# Building a binder against the toxin Doc, mutation by mutation

The target is Toxin Doc, the toxin half of a bacteriophage toxin–antitoxin pair. The face targeted here poses a mixed chemical problem. Greasy and aromatic side chains (L13, L17, W74, Y75, V79, F92, V94, V101) lie among basic ones (R16, R18, K70, R71, R123) and a few acids (D67, D95, E98). A binder has to cover the apolar ground without leaving charges unanswered.

The binder is a small helical protein of 91 residues. Everything below, structures and outcomes alike, is computed: these are predicted changes in binding, not measured ones.

Target sequence: MTHYLTLPEVLNLAERLRTSEVRDYGLLDSALARPQSSVFGQDAYPDIWEKAAALMESLARNHGLVDGNKRIAWYATWVFLHMNGHPLDAAFDVDEAERFVLDVCQGALDVPKIAAQLPKFAR

Starting design: MEIPEDIWEELREEATAMLVRKLERIAPRLSPEQAAEIRRLIETIRENAERVGLPLAWAVIEYEDLPPEPNDELVRELARAIVELLREAAQ

Computed backbone of the complex, before any changes:
Amino acid sequence: MTHYLTLPEVLNLAERLRTSEVRDYGLLDSALARPQSSVFGQDAYPDIWEKAAALMESLARNHGLVDGNKRIAWYATWVFLHMNGHPLDAAFDVDEAERFVLDVCQGALDVPKIAAQLPKFAR
Amino acid sequence: MEIPEDIWEELREEATAMLVRKLERIAPRLSPEQAAEIRRLIETIRENAERVGLPLAWAVIEYEDLPPEPNDELVRELARAIVELLREAAQ
């Protein structure tokens, strides 16, 4: 069973990242709900990597926080993946990760492309 | 429901590693004296991450605030901030 992040959990993460000023709680809540979305009674994102990608894209681009949306998008995604059995590899390529996160924030990658790249950073 | 503490510990380790790697990439671009200071900071960060940990927020902020080409003043400010953080963590 998939564990999904809740608004209280993400707000706690934002506090620990010193980026907790919220611009729009509805946009945050919408981003957290997206991985659970259904289309015609079926999961919109059935694969765990697609669920993580939907979460990351929405947090990065919805701008629910005043500042730190890039920061929250990366760390919330890896909290989600950790809780579902896919921890971040501490030896990942930092430059590649920075470029990847910027591409997500700028809208250069859609959900399928984000999902294809996330495993590169997993342990 | 709370995020498990072991996940928080892993995130702190990951953010600290990101900071160290960025410092390692900057050091060769500095004068020998400045590079030595950066290497001492890296040792300090690693030793304390292993024993007492660093706050996640601090490691992330320092990682994100490092410019591609840091100068002497930035290096000194990072050293001061790390010393203060470690003093607080040792309480």

In the starting design, helix 1 of the binder runs along the target from I3 to R25. Each candidate mutates the working design, and replaces it only if it is the better predicted binder.

## M18Y, R21V and R25V

These three sit toward the end of helix 1. M18 nestles against the target's F92 and V94, the R21 side chain hydrogen-bonds to the backbone of A90 and F92, and R25 forms salt bridges with D93 and D95. The candidate is disfavored by the calculation, and the model finds no dependable placement for the new side chains. A likely factor is charge: valine cannot pair with the acids that R25 was answering.

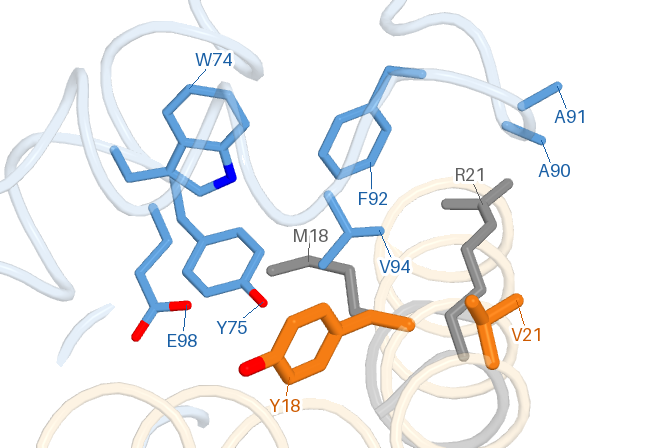
Close-up of M18Y and R21V near the target's F92, V94 and E98, with old side chains gray, new ones orange and target residues blue. The close-ups each come from a single predicted structure, whose polar contacts are dashed; the text goes by what most predictions agree on, which may be fewer bonds.

## W8Y and A57W

W8, early in helix 1, lies against the target's N12, L13 and R16. A57, on helix 2, has no steady contact. With both mutated, the candidate is a better predicted binder and becomes the working design. Y8 keeps L13 and R16 and adds a hydrogen bond to the backbone of L13. W57 covers W74, F92, V94 and A97, and hydrogen-bonds to E98. A large aromatic in place of a small methyl probably helps fill this apolar patch, though the pair was not separated.

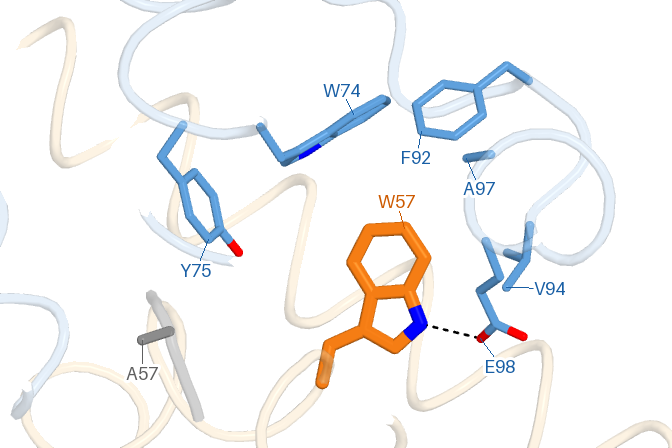
Close-up of A57W with the target's W74, Y75, F92, V94, A97 and E98.

## E62Q and D72N

Both residues are in binder loops. E62 touches K70 and forms a salt bridge with R71, but also sits near the like-charged D67. D72 pairs with R18. This candidate scores below the working design. Q62 still touches K70 and N72 still touches R18, but both salt bridges are gone. Neutral amides cannot replace an ion pair, which may be the cost here.

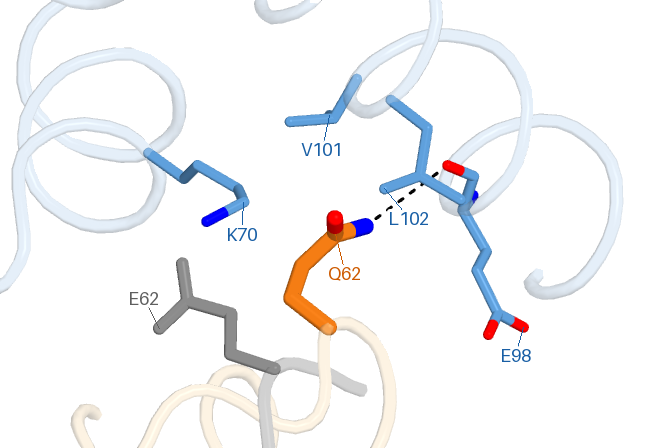
Close-up of E62Q with the target's K70, E98, V101 and L102.

## I61V and E62N

I61 rests against the target's E98, next to E62 with its R71 salt bridge and K70 contact. The calculation expects this candidate to be a weaker binder. V61 keeps its contact with E98, while N62 hydrogen-bonds to K70 but no longer reaches R71. Perhaps the new hydrogen bond does not repay the lost ion pair; the contacts alone do not settle it.

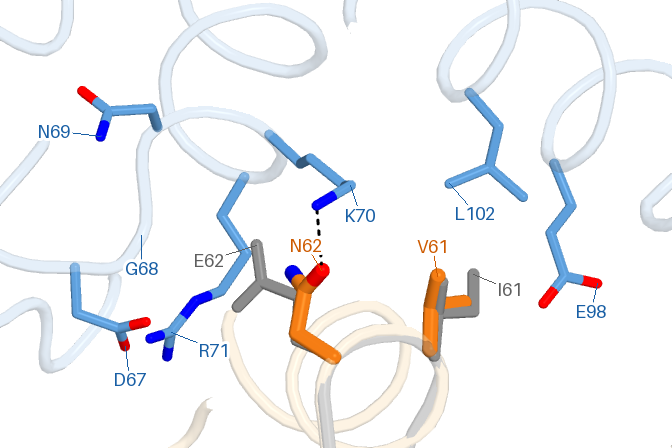
Close-up of I61V and E62N with the target's D67, K70, R71, E98 and L102.

## L11V, P55Y and W58Y

L11 touches the target's Y75 and L88, and P55 touches L17 and R18. W58, on helix 2, spans R71, W74, Y75, E98 and V101. Together these mutations are predicted to destabilize the complex by a wide margin. V11 loses L88, Y55 loses L17, and Y58 keeps only R71. The smaller side chains at 11 and 58 probably leave apolar surface uncovered.

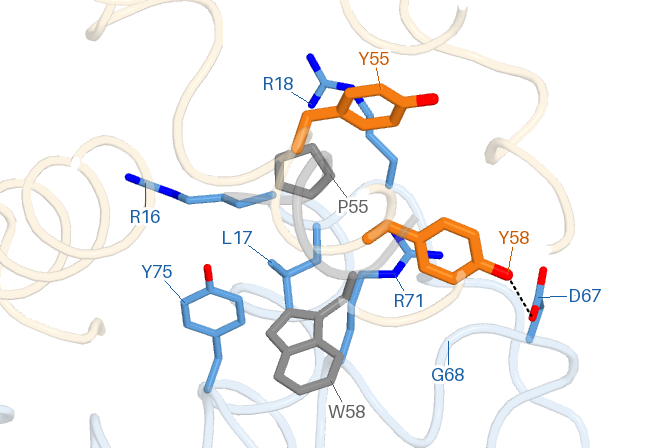
Close-up of P55Y and W58Y with the target's L17, R18, D67, R71 and Y75.

## D65Q and D72E

D65 only grazes the target's K70, while D72 holds its salt bridge with R18. The candidate scores far below the working design. Neither new residue makes a steady contact, and N71 next door loses its backbone pairing with R18. Glutamate carries the same charge as aspartate but is longer, so length may matter as much as charge opposite R18.

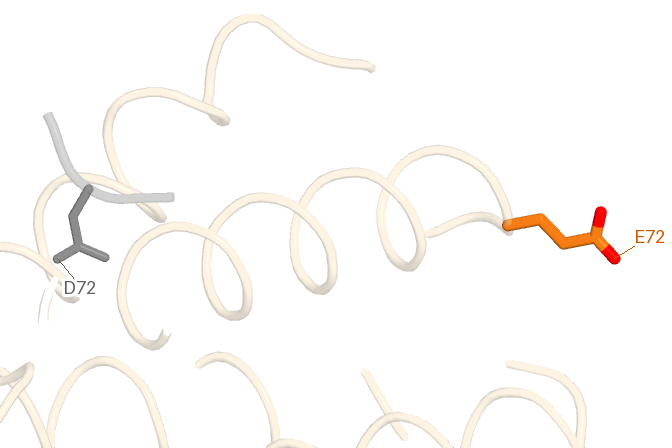
Close-up of D72E, with no target residue close enough to be drawn.

## Y8R, L54K and D65E

Y8 contacts the target's L13 and R16 and hydrogen-bonds to the backbone of L13. L54, on helix 2, lies against Y75 and hydrogen-bonds to it through its own backbone. D65 again makes only slight contact with K70. The calculation strongly disfavors this candidate and gives no trustworthy position for the new residues. One plausible problem is repulsion, since R8 would bring a positive charge toward R16.

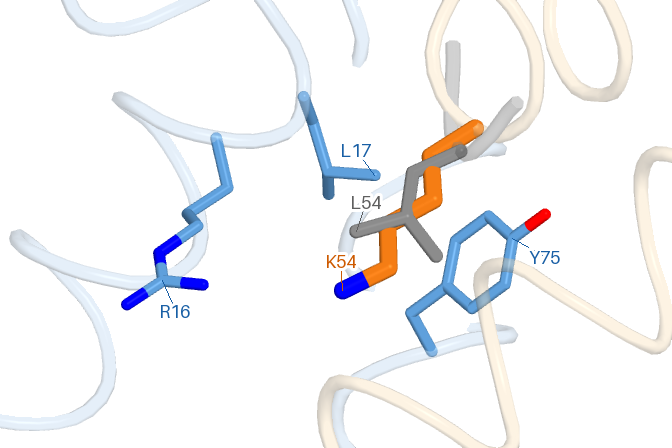
Close-up of L54K with the target's R16, L17 and Y75.

## M1Q, A15R and N71R

M1 brushes the target's T6 and E9, and A15 sits against Y75. N71 grips R18, pairing backbone to backbone and also hydrogen-bonding to R18's backbone through its side chain. This is a far poorer predicted binder, again without a reliable pose. Arginine at 71 would set like charge beside R18, a probable contributor.

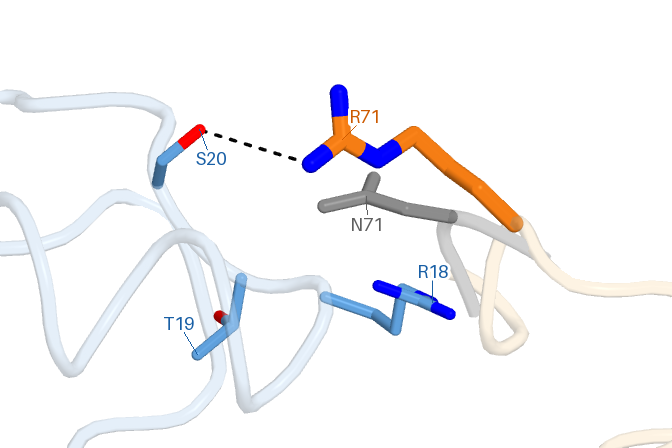
Close-up of N71R with the target's R18, T19 and S20.

## E14D and N71D

E14, midway along helix 1, touches the target's L88 and A90 and forms a salt bridge with R123. N71 has the R18 contacts just described. The candidate comes out about level with the working design, which stays in place. D14 keeps L88 and A90 but loses R123, perhaps because its side chain is shorter. D71 still touches R18 without the hydrogen bonds. Why these losses cost so little is not clear from the contacts.

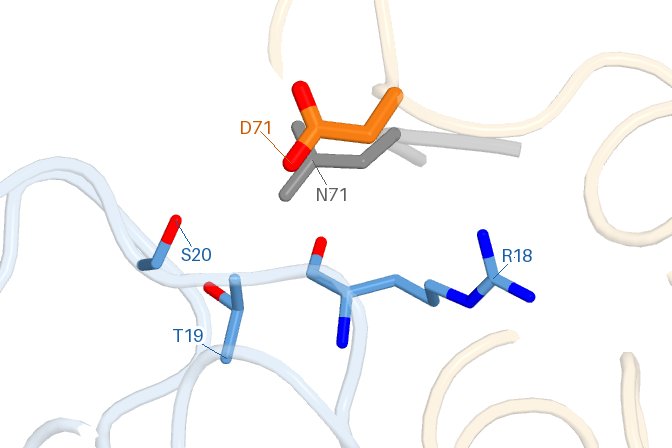
Close-up of N71D with the target's R18, T19 and S20.

## E14H and I61V

E14 has the same contacts as before, including the R123 salt bridge, and I61 rests on the target's E98. This candidate is favored by the calculation and becomes the working design. H14 gives up R123, but adds F92 to its contacts with L88 and A90 and hydrogen-bonds to the backbone of D89. V61 stays on E98. An aromatic ring that can also hydrogen-bond seems suited to this mixed spot, though I61V may share the credit.

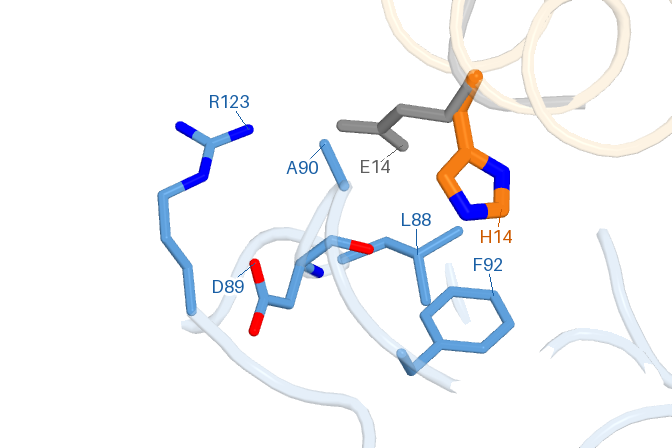
Close-up of E14H with the target's L88, D89, A90, F92 and R123.

## Y8W, M18R and N71S

Y8 makes its hydrogen bond to the backbone of the target's L13, M18 lies on F92 and V94, and N71 holds R18. The candidate is expected to be a much weaker binder, and the whole pose shifts. W8 keeps L13 and R16 without the hydrogen bond, R18 of the binder loses F92, and S71 has no steady contact. A charged side chain is likely a poor match for the apolar ground under position 18.

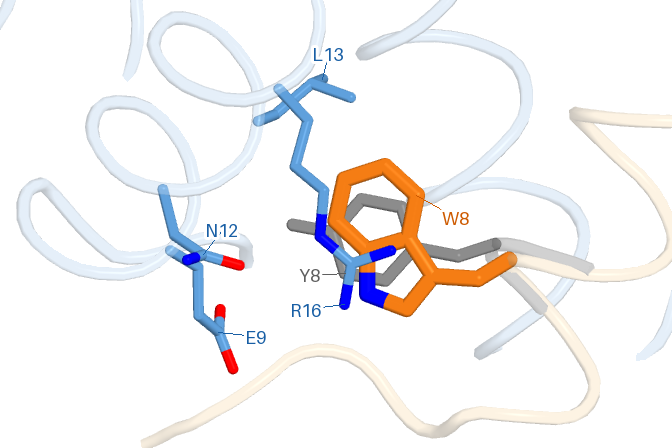
Close-up of Y8W with the target's E9, N12, L13 and R16.

## E2A, L11F and E50Y

E2 grazes the target's E9, L11 touches Y75 and L88, and E50 has no steady contact. This candidate is a poorer predicted binder, even though F11 gains W78 and V79 while keeping Y75 and L88. Meanwhile H14 loses L88 and its hydrogen bond to the backbone of D89. The bulkier ring at 11 may disturb its neighbors, but the added contacts do not explain the result.

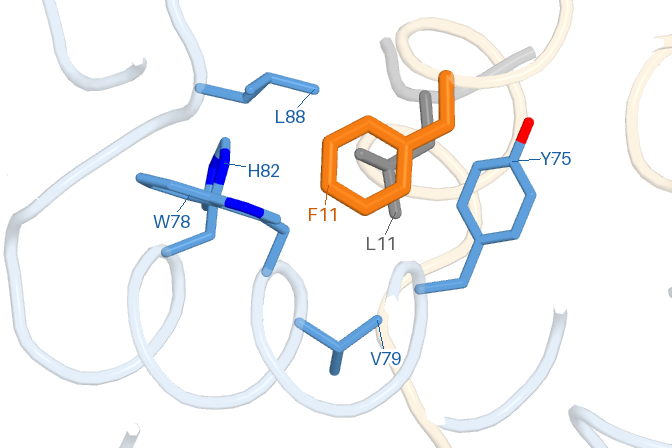
Close-up of L11F with the target's Y75, W78, V79, H82 and L88.

## R21H, W58M and E62G

R21 hydrogen-bonds to the backbone of the target's A90. W58 spans R71, W74, Y75, E98 and V101, and E62 has its salt bridge with R71 and its clash of charge with D67. The trio is predicted to stabilize the complex, and it becomes the working design. H21 now sits on V94. M58 loses E98 but keeps the other four, and its backbone hydrogen-bonds to K70. G62 scarcely meets L102. Methionine's slimmer, flexible chain may settle more easily among the aromatics, but the three mutations cannot be told apart.

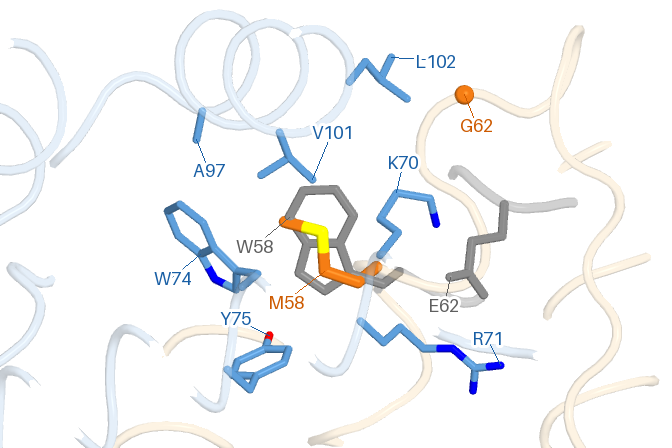
Close-up of W58M and E62G with the target's K70, R71, W74, Y75, V101 and L102.

## K22N and R25V

K22 forms a salt bridge with the target's E98, and R25 forms one with D95. The candidate falls far below the working design, with a shifted pose. N22 keeps a hydrogen bond to E98, V25 touches nothing steadily, and H21 picks up a hydrogen bond to D95. The loss of two positive charges facing two acids is the natural suspect.

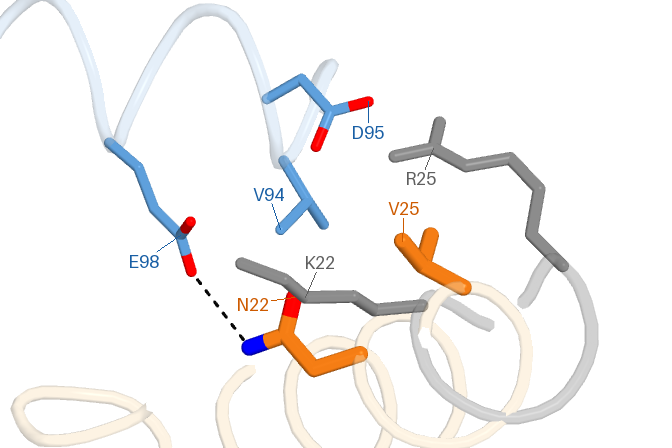
Close-up of K22N and R25V with the target's V94, D95 and E98.

## M18F, M58W and V61T

M18 covers the target's F92 and V94. M58 touches R71, W74, Y75 and V101, and V61 touches K70, E98 and L102. The calculation disfavors this combination heavily. F18 loses F92, W58 loses W74 and Y75, and T61 is left with a faint contact to E98. Threonine is close to valine in size but more polar, which may suit position 61 less well.

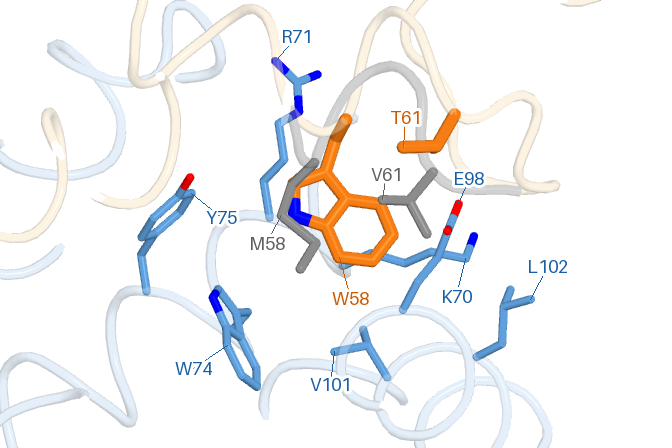
Close-up of M58W and V61T with the target's K70, R71, W74, Y75, E98 and L102.

## R51I, A59N and P70A

R51 hydrogen-bonds to the target's R18 through its backbone, A59 rests on R71, and P70 skims R18, D67 and R71. This candidate is predicted to be a far weaker binder. I51 has only a faint contact with R18, N59 stays on R71, and A70 has none. L54 also loses R16 and L17. These changes look modest, and the contacts do not account for so large a drop.

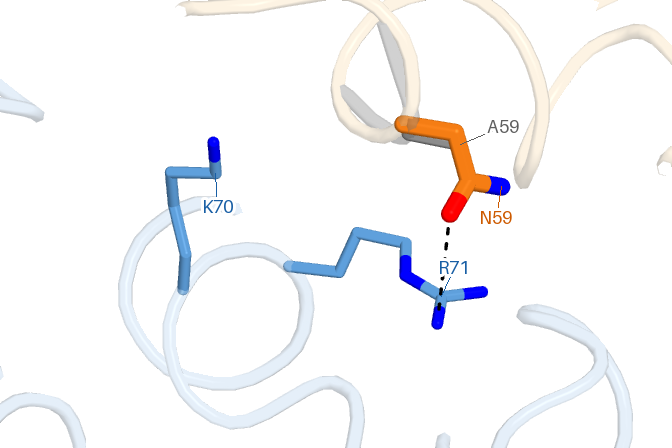
Close-up of A59N with the target's K70 and R71.

## M58W and N71S

M58 has its four side-chain neighbors on the target and its backbone hydrogen bond to K70, while N71 pairs backbone to backbone with R18. The candidate scores far below the working design, and the pose moves. W58 keeps only Y75, S71 has no steady contact, and Y8 loses its hydrogen bond to the backbone of L13. Tryptophan's bulk may no longer fit here.

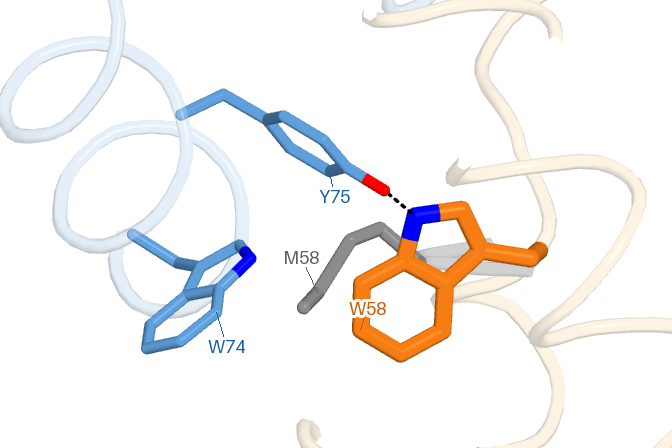
Close-up of M58W with the target's W74 and Y75.

## Y8L, V61F and N71G

Y8 holds L13 and R16 of the target, V61 touches K70, E98 and L102, and N71 pairs with R18. Together the mutations are predicted to destabilize the complex strongly. F61 keeps its contacts and adds V101, yet L8 retains only R16 and G71 touches nothing steadily. Leucine cannot make tyrosine's hydrogen bond, a likely part of the loss.

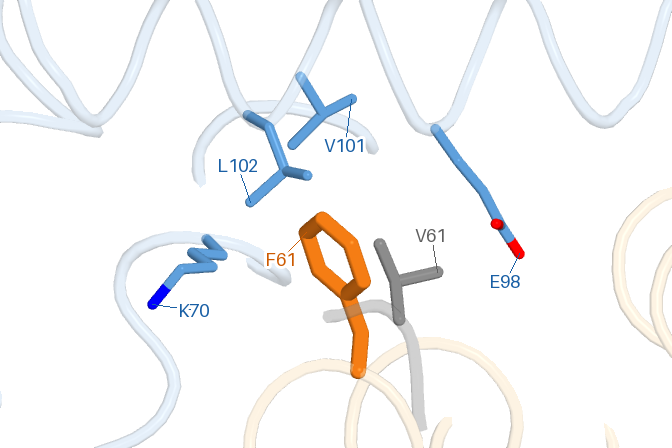
Close-up of V61F with the target's K70, E98, V101 and L102.

## Y8W, W57A and N71Q

Y8 hydrogen-bonds to the backbone of the target's L13. W57 covers W74, F92, V94 and A97 and hydrogen-bonds to E98, and N71 pairs with R18. This is a much poorer predicted binder. W8 gains N12 but loses the hydrogen bond, Q71 hydrogen-bonds to R18, and A57 has just a slight contact with Y75. Alanine is probably too small to cover what tryptophan covered.

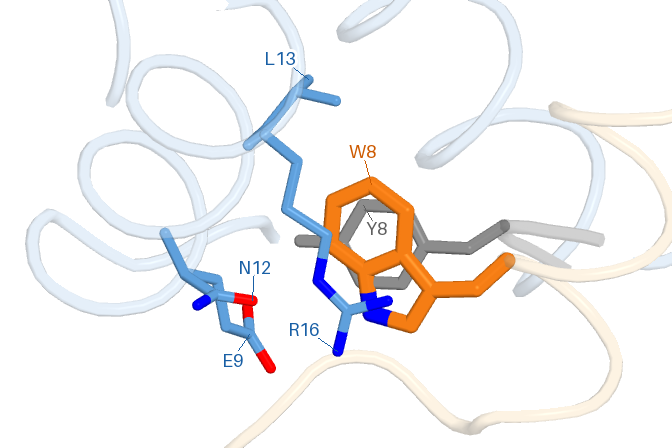
Close-up of Y8W with the target's E9, N12, L13 and R16.

## The overall best

The best design is the one that took on R21H, W58M and E62G, on top of W8Y, A57W, E14H and I61V. It is predicted to bind far better than the starting design, with a confidently modelled interface.

Final design: MEIPEDIYEELREHATAMLVHKLERIAPRLSPEQAAEIRRLIETIRENAERVGLPLWMAVVGYEDLPPEPNDELVRELARAIVELLREAAQ

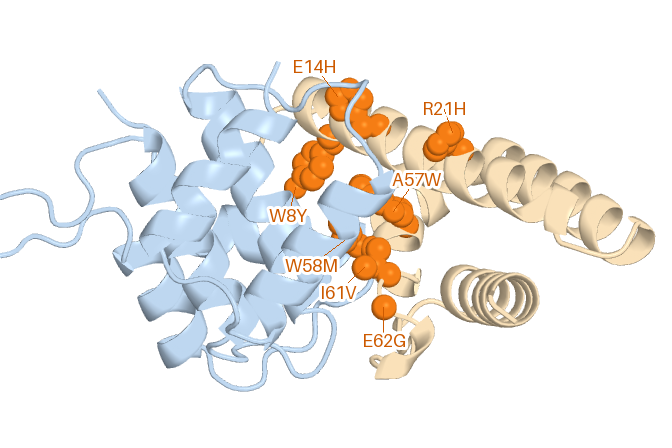
The whole final complex, with the target pale blue, the binder pale orange, and the side chains that differ from the start shown as orange spheres.

## What this target wants from a binder

No mutation was tested alone, so these lessons are what the predictions favor, not settled rules.

The center of the interface is apolar. At 57, the predictions favor a large aromatic over W74, F92, V94 and A97, able to hydrogen-bond to E98. Leucine at 11 and methionine at 18 appear in the best design, and every candidate that replaced either one scored lower. Methionine at 58 looks well matched to W74, Y75 and V101; going back to tryptophan came with a large predicted loss both times. Valine serves at 61, where threonine and phenylalanine each appeared in much weaker candidates.

At the edges, charge and hydrogen bonding matter more. Lysine at 22 and arginine at 25 answer E98 and D95, so neutral replacements look risky. Aspartate at 72 suits R18, and neither asparagine nor the longer glutamate kept that salt bridge. Tyrosine at 8 combines contact with L13 and R16 with a hydrogen bond to L13's backbone, which tryptophan and leucine did not keep.

Some positions call for more caution. Histidine at 14 and glycine at 62 both gave up salt bridges in favored combinations, so not every ion pair seems worth keeping. Asparagine at 71 pairs with R18; aspartate there came out about even, while arginine, serine, glycine and glutamine all appeared in far weaker candidates, always with other mutations.

The predictions advise against placing positive charge near R16 or R18, putting charge on the apolar center, or trimming the side chains that cover it. Added contacts are no guarantee either: phenylalanine at 11 and at 61 each gained some, in candidates that still scored lower.